Q: What is the target?

A: Shikimate kinase from Actinomycetes, an enzyme of the pathway that makes aromatic amino acids.

Q: The binder is a nanobody, and both chains are numbered sequentially.

The target: MPDARPPAPVLVLLGPAATGKSTLGALVAQRLGVPFVDLDAVADRYYPEVGWSVERLVERVGVVGRVAAEREWEPARAHATERAVAEHPGSVLALGAGHASYTDPAQLARVRAALASVPHVVLVLPSTDREHALGVLRARSLAAKGTDWRPAGHDFLAEWFDDPGTRSLAHRTLVTGTEDPAASARRLAAALG

The starting binder: QVQLQESGGGLVQPGGSLRLSCAASGSLSAGSLLGWYRQAPGKQREQVATITRDGRANYADSVKGRFTISRDNAKNTVYLQMNSLKPEDTAVYYCNALDIETKSGPLDSWGQGTQVTVSS

Co-folded model of the target and the binder:
């Protein structure tokens, strides 16, 4: 019987910031001969469909603080994920950290439903050891972006790494270790196969 | 990257005033949010006041009516005028810039902090 699932990306990558999802996703897409989409790069077109934007988020931070503002717009992040999955069949799609991590279980459920048609959902981590992984991700984030992801004492890297909701979305985990991105892409592409 | 330098902290008696300054170097987007945070010993860092580039201010309830945040865009400097100071205001005060980066979300930059001590 033909598969009746709706068209969807062939691979979705999840994980905390600085795991290398964009680099890995682009390399896997190149090997498979399919488009690569980085949701962080395109999500600004989706947030306004539900009355949100990064600019509105920054305004809300001023009023309610960073953590509360991030909770307020969880529905917008879930919406962007739904839209990206629907608009990019046949692609490799990398989600931002916040597109797979929610405190509201209704938003996690929306994303789980959107990903149901995706044949491969892969969590990317540098290590399964929590302290080593967070150390690597924090060093990378400081070097590349000047942030340790701990505004006002709240540790977003730890939140994303520890989130059981995010982990529950993944079909498998790719642990990159000290492997270069091309080697990781070869391993992942072979496993899809 | 934005670099932030605070000044103006010190020791003051209850009821007194201090003015904190924070000079920002580098580029900030039109949507940037500048602010002051504080951390007392053994407590979490808390938001005290924020101000948008167009001058819209927000304050923690504990400082409303006593503190005023202002911003001089020509000097790229944010100020915190602290009046009617209380012992509870004793903390290290940090300047913060939150700037828009669509690929990773808003990113924070922090100053090194300036000590404010209100002795009873």
């Amino acid at each position: 019987m033909p598969d009746a699932r709706p068209p969807a990306p062939v691979l979705v990558l999840l994980g905390p910031a600085a795991t290398g999802k964009s680099t890995l996703g682009a390399l896997v897409a190149q090997r498979l001969g399919v488009p690569f989409v980085d949701l962080d790069a395109v999500a600004d077109r989706y947030y306004p469909e539900v009355g949100w934007s990064v600019e509105r988020l920054v305004e809300r931070v001023g009023v309610v603080g960073r953590v509360a503002a991030e909770r307020e717009w969880e529905p917008a992040r879930a919406h962007a994920t739904e839209r990206a999955v629907a608009e990019h069949p046949g692609s490799v799609l990398a989600l931002g950290a916040g597109h797979a991590s929610y405190t509201d279980p209704a938003q996690l459920a929306r994303v789980r439903a959107a990903l149901a048609s995706v044949p491969h959902v892969v969590l990317v981590l540098p290590s399964t050891d929590r302290e080593h992984a967070l150390g690597v991700l924090r060093a990378r984030s400081l070097a590349a972006k000047g942030t340790d992801w701990r505004p006002a004492g709240h540790d977003f890297l730890a939140e994303w790494f520890d989130d059981p909701g995010t982990r529950s979305l993944a079909h498998r985990t790719l642990v990159t270790g000290t492997e270069d991105p091309a080697a990781s892409a070869r391993r992942l592409a072979a496993a899809l196969g | 990257q934005v670099q932030l330098q605070e000044s103006g902290g010190g020791l003051v008696q209850p009821g007194g005033s201090l003015r904190l300054s924070c000079a920002a170097s580098g580029s900030l987007s039109a949507g940037s949010l500048l602010g002051w945070y504080r951390q007392a010993p053994g407590k979490q860092r808390e938001q005290v006041a924020t101000i948008t580039r167009d001058g819209r201010a927000n304050y923690a309830d504990s400082v409303k009516g006593r503190f005023t945040i202002s911003r001089d865009n020509a000097k790229n400097t944010v100020y915190l005028q602290m009046n009617s100071l209380k012992p509870e205001d004793t903390a290290v005060y940090y300047c913060n810039a939150l700037d828009i980066e669509t690929k990773s979300g808003p990113l924070d930059s922090w100053g090194q902090g300036t000590q404010v001590t209100v002795s009873s």

Where do they meet?

A: Around the target helix bearing Val54, Val58, Val61 and Gly62, with Asp40, Asp44, Arg66 and the stretch from Lys145 to Ala152 nearby. All structures and outcomes here are predicted, and none comes from measurement.

Q: Binder Asn58 in CDR2 rests on target Gly62 and Val63. In CDR3, Thr102 grazes target Asp40 and Asp44, while Ser104 and Leu107 meet target Lys145 and Trp149. Is binding impaired by N58P/T102R/S104Q/L107A?

A: Yes, severely in the prediction, which finds no reliable pose. The four mutations cannot be separated.

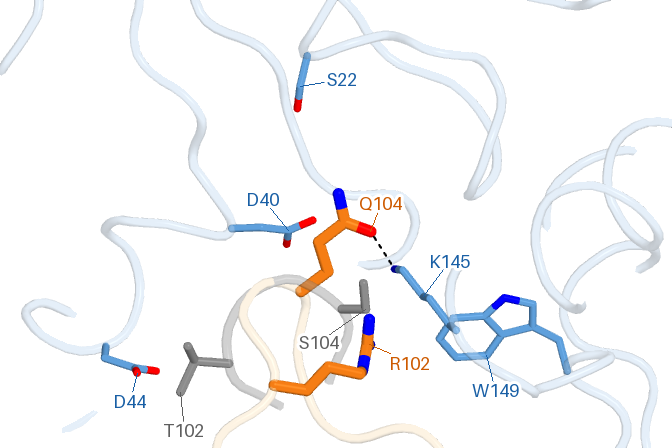
S104Q and T102R near target Asp40, Asp44, Lys145 and Trp149, with old side chains gray, new ones orange and target residues blue. In every panel, a dashed line is a polar contact in that particular model; only those that persist from model to model count as bonds in the text.

Q: Rank N58H alone, at that Gly62 and Val63 contact, against the start.

A: The mutant is predicted to bind more strongly and becomes the best design so far. His58 keeps both contacts and adds a hydrogen bond to the target's Gly62 backbone, a possible source of the gain.

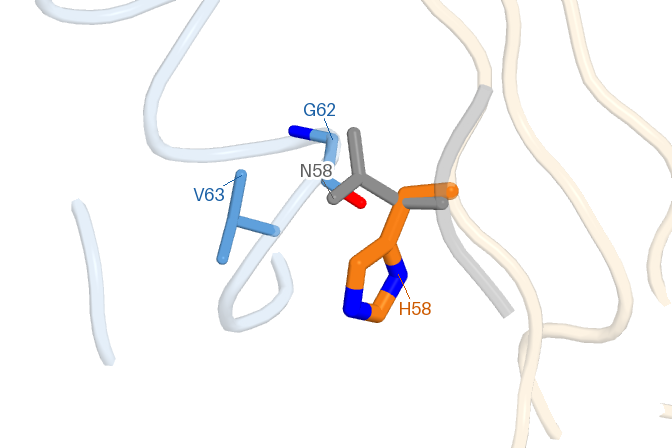
N58H beside target Gly62 and Val63.

Q: In CDR1, Ser32 brushes target Val58. Binder Leu33 and Leu98 cover target Val58 and Val61, and Arg56 pairs with target Glu59. Does S32G/L33Y/R56H/L98I make a better or worse binder?

A: A much worse predicted binder, with no dependable pose. Reshaping both leucines may spoil their fit, though losing the arginine's charge could also matter.

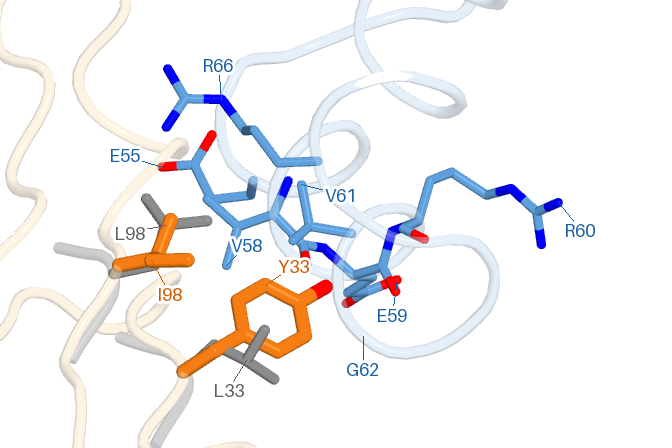
L33Y and L98I laid onto the earlier pose, near target Val58, Val61 and Gly62.

Q: Leu98 in CDR3 lies on those valines, and Ser104 hydrogen-bonds to target Lys145. Would you expect L98D/S104I to destabilise the complex?

A: Yes, it is likely greatly destabilised, and no convincing pose emerges. Aspartate would bring charge to a hydrophobic patch and isoleucine lacks serine's hydroxyl, so either could contribute.

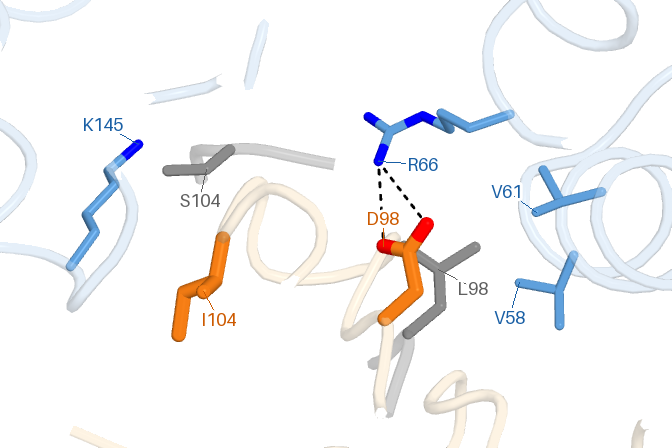
L98D and S104I with target Val58, Val61 and Lys145.

Q: Next to that same serine, binder Gly105 has no steady contact. Is S104R/G105H neutral for binding?

A: No, it is predicted to be beneficial, and both mutations are kept. Arg104 forms salt bridges with target Asp44 and Glu55, while His105 lightly touches target Asp40, Lys145 and Trp149. A long positive side chain plausibly suits this acidic area, though neither mutation is assessed alone.

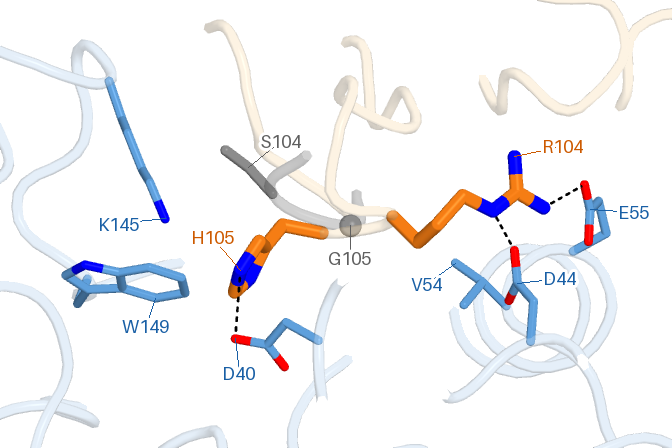
S104R and G105H near target Asp44, Glu55 and Lys145, with the old binder laid onto the new pose.

Q: In CDR3, Lys103 makes a salt bridge with target Asp38, and Asp108 with target Arg66. Is binding impaired by K103R/D108G?

A: Yes, predicted binding falls sharply. The pose shifts, Arg103 pairs with target Asp40, Gly108 has no steady partner, and Arg104 loses both salt bridges. The loop's charged contacts seem to depend on one another.

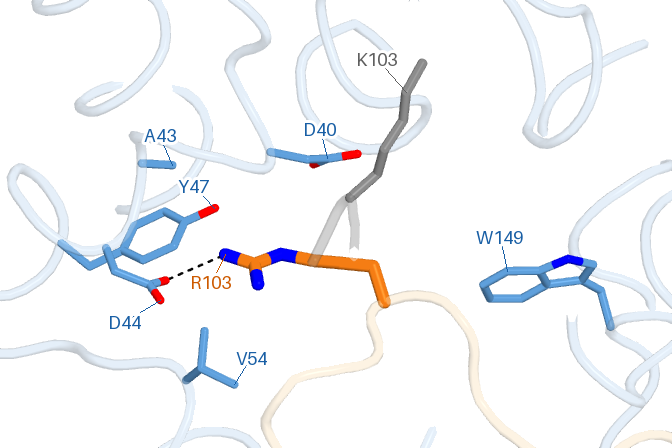
K103R near target Asp40 and Asp44, with the old binder laid onto the new pose.

Q: Binder Ser32 now has no steady contact. How does S32K rank against the best design so far?

A: The best design so far is predicted to bind more strongly. Lys32 only skims target Val58, and binder His105 settles against target Asp40. These contacts don't explain the loss.

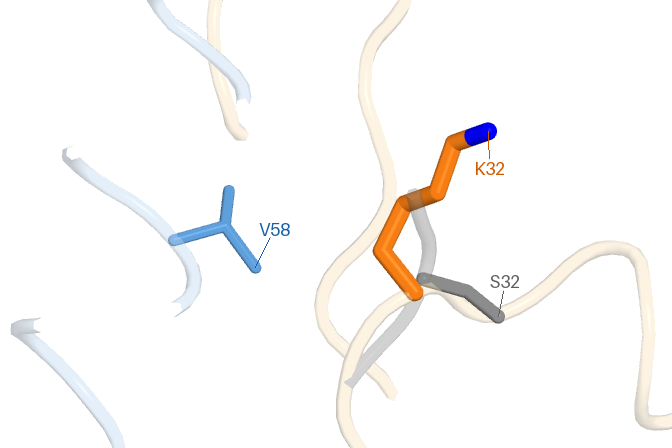
S32K near target Val58.

Q: Pro106 in CDR3 touches target Val54, and its backbone hydrogen-bonds to target Arg66. Is P106L a better or worse binder?

A: Neither; predicted binding stays comparable, so proline remains. Leu106 lies against target Leu57, Val58 and Arg66, but the hydrogen bond goes, as does binder Leu107's contact with target Trp149. Gains and losses may cancel.

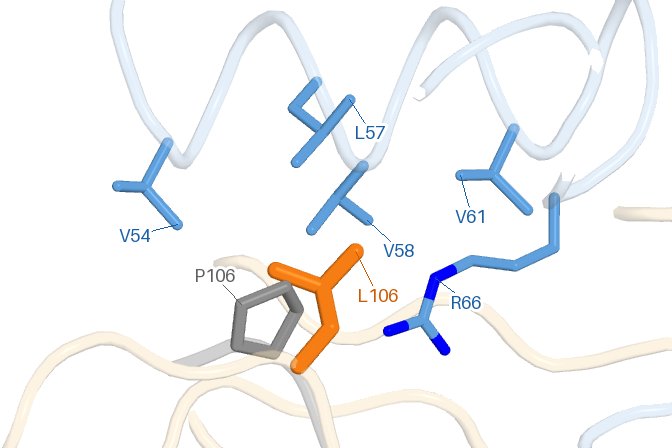
P106L among target Val54, Leu57, Val58 and Arg66.

Q: Binder Leu98 covers the valines, Lys103 and Arg104 pair with target acids, and Leu107 meets target Lys145, Thr147 and Trp149. Would L98I/K103E/R104Y/L107Y destabilise the complex?

A: Yes, markedly, according to the prediction. Ile98 keeps its contacts and Tyr107 hydrogen-bonds to Lys145, but Glu103 and Tyr104 form no salt bridges. Removing two positive charges from an acidic area is a plausible cause.

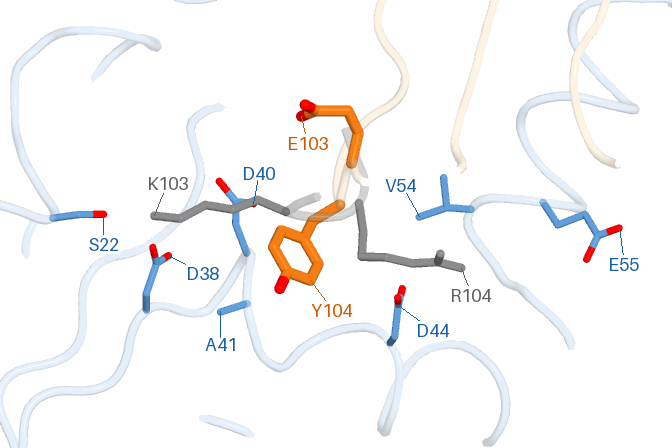
R104Y and K103E near target Asp38, Asp40, Asp44 and Glu55.

Q: Gly31 in CDR1 grazes target Val58. In CDR3, Glu101 has no steady partner, while Pro106 and Asp108 both engage target Arg66. Is G31I/E101D/P106L/D108H neutral?

A: No, it improves predicted binding, and all four are carried forward. Asp101 forms a salt bridge with target Lys145. Leu106 meets target Leu57 and Val58, this time keeping the backbone bond to Arg66. His108 hydrogen-bonds to Arg66 and rests on target Pro151, while Ile31 makes no steady contact. P106L alone was neutral, so the gain probably needs at least one of the others.

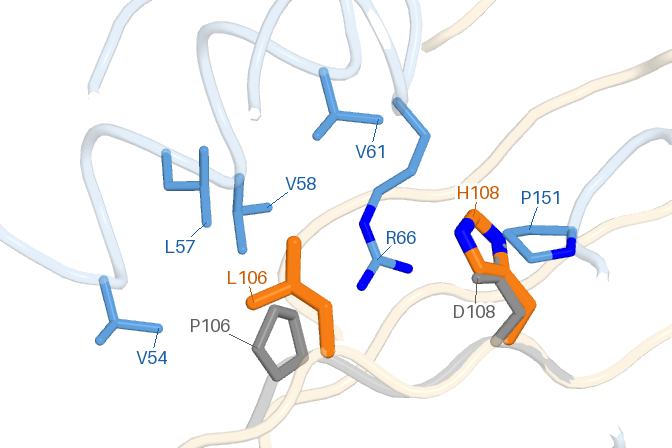
P106L and D108H with target Leu57, Val58, Arg66 and Pro151.

Q: Ile100 in CDR3 sits against target Val54, Glu55 and Val58. Is binding impaired by I100V?

A: No, predicted binding is preserved, though isoleucine stays. The smaller valine reaches only Val54, suggesting that the other two contacts add little.

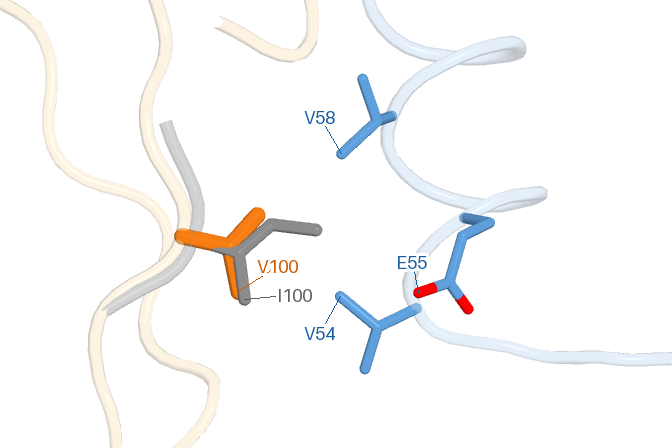
I100V beside target Val54, Glu55 and Val58.

Q: Thr50 in CDR2 touches target Gly62 and hydrogen-bonds to its backbone. Where does T50S rank?

A: It looks equivalent to the best design so far in predicted binding, and is not adopted. Serine keeps both interactions, so threonine's methyl group seems dispensable.

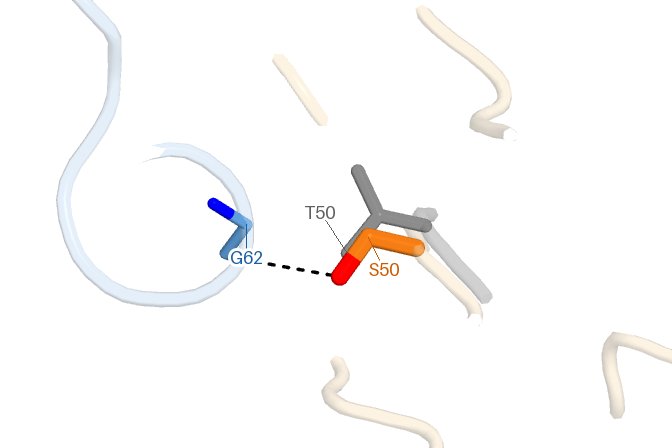
T50S beside target Gly62.

Q: Binder His58 now touches only target Val63. Is the reversal, H58N, better or worse?

A: Neither; predicted binding is similar, and histidine remains. Asn58 contacts target Gly62 and Val63. Histidine's earlier hydrogen bond is already absent here, which may be why it no longer has an advantage.

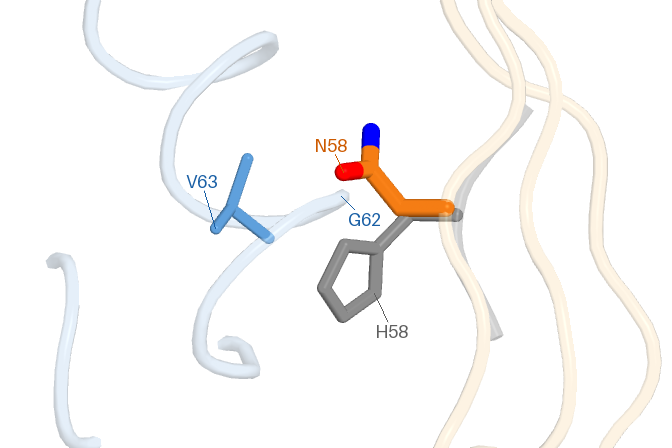
H58N beside target Gly62 and Val63.

Q: Binder Leu33 lies on target Val61 and Gly62, His105 hydrogen-bonds to target Asp40 and Lys145, Leu106 covers target Leu57 and Val58, and Leu107 meets target Lys145 and Thr147. Would L33F/H105N/L106I/L107F destabilise the complex?

A: Yes, the predicted loss is large, with no trustworthy pose. The three leucine replacements remain hydrophobic, so shape may matter, but losing the histidine could also be responsible.

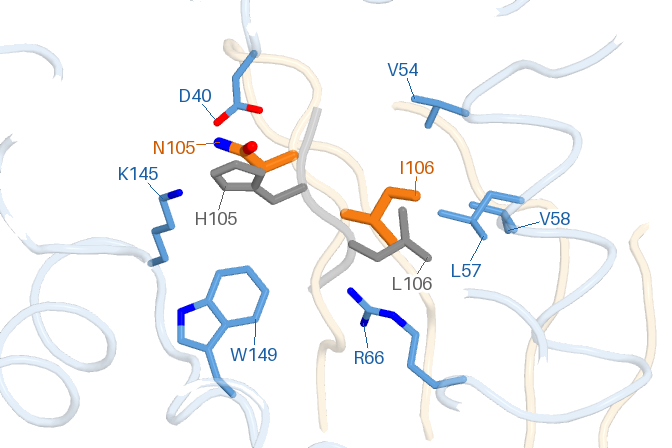
L106I and H105N near target Asp40, Leu57, Val58 and Lys145.

Q: Binder Thr50 bonds to the target's Gly62 backbone, and Arg104 bridges target Asp44 and Glu55. Is T50S/R104E neutral?

A: No, it is predicted to be detrimental. Ser50 keeps its bond, but Glu104 loses both salt bridges and puts negative charge beside Asp44. Since T50S alone was neutral, the charge reversal is the likely cause.

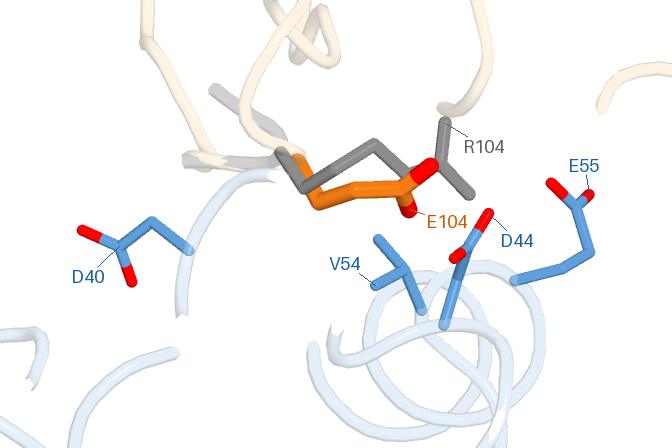
R104E near target Asp44, Val54 and Glu55.

Q: Binder Leu98 and Leu106 together cover target Leu57, Val58 and Val61. Is binding impaired by L98I/L106N?

A: Yes, heavily in the prediction. Ile98 hardly reaches Val61, and Asn106 touches only target Arg66, without the backbone bond. Binder Asp101's salt bridge also disappears. A branched residue and a polar one probably cover this hydrophobic surface poorly.

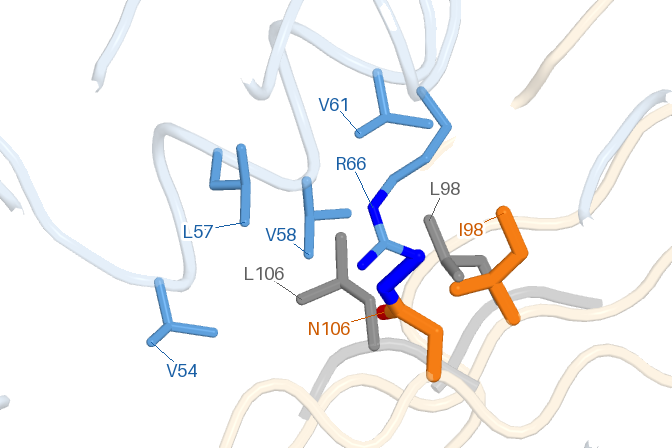
L106N and L98I facing target Leu57, Val58, Val61 and Arg66.

Q: Leu33 in CDR1 rests on target Val61 and Gly62. Rank L33P against the best design so far.

A: The best design so far is predicted to bind far more strongly. Pro33 touches target Val58 instead, and binder Gln47 loses its hydrogen bond to the Val61 backbone. Proline likely lacks leucine's reach and may distort the binder's backbone.

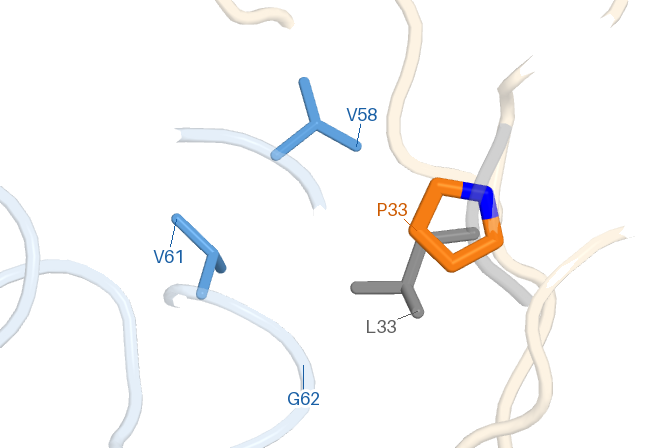
L33P near target Val58, Val61 and Gly62.

Q: Which design is best overall?

A: The one carrying G31I/N58H/E101D/S104R/G105H/P106L/D108H. It has a confidently modelled interface and is predicted to bind far better than the start.

Its sequence: QVQLQESGGGLVQPGGSLRLSCAASGSLSAISLLGWYRQAPGKQREQVATITRDGRAHYADSVKGRFTISRDNAKNTVYLQMNSLKPEDTAVYYCNALDIDTKRHLLHSWGQGTQVTVSS

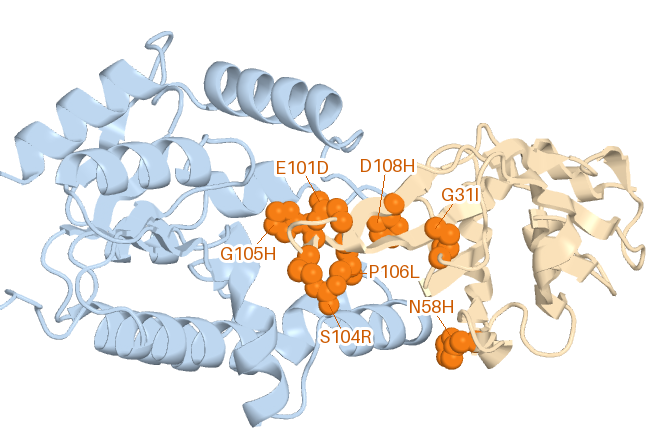
The whole final complex, with the target pale blue, the binder pale orange and side chains that differ from the start as orange spheres.

Q: What does this target want from a binder?

A: The predictions favor leucines at binder positions 33, 98 and 106, covering the target helix from Leu57 to Gly62. Proline is comparable at 106 in an earlier design, and isoleucine or valine serves at 100. Binder Gln47 and a small hydroxyl side chain at 50 bond to that helix's backbone, while the preference for histidine at 58 depends on context.

They also favor matched charges: binder Lys103 and Arg104 toward target Asp38, Asp44 and Glu55, binder Asp101 toward target Lys145, and binder Arg56 toward target Glu59. Histidines at 105 and 108 supply hydrogen bonds, though their individual worth is unresolved.

The clearest things to avoid are proline at 33, lysine at 32 and negative charge at 104. Every mutant replacing Leu98 also fares much worse in the predictions, but always alongside other mutations.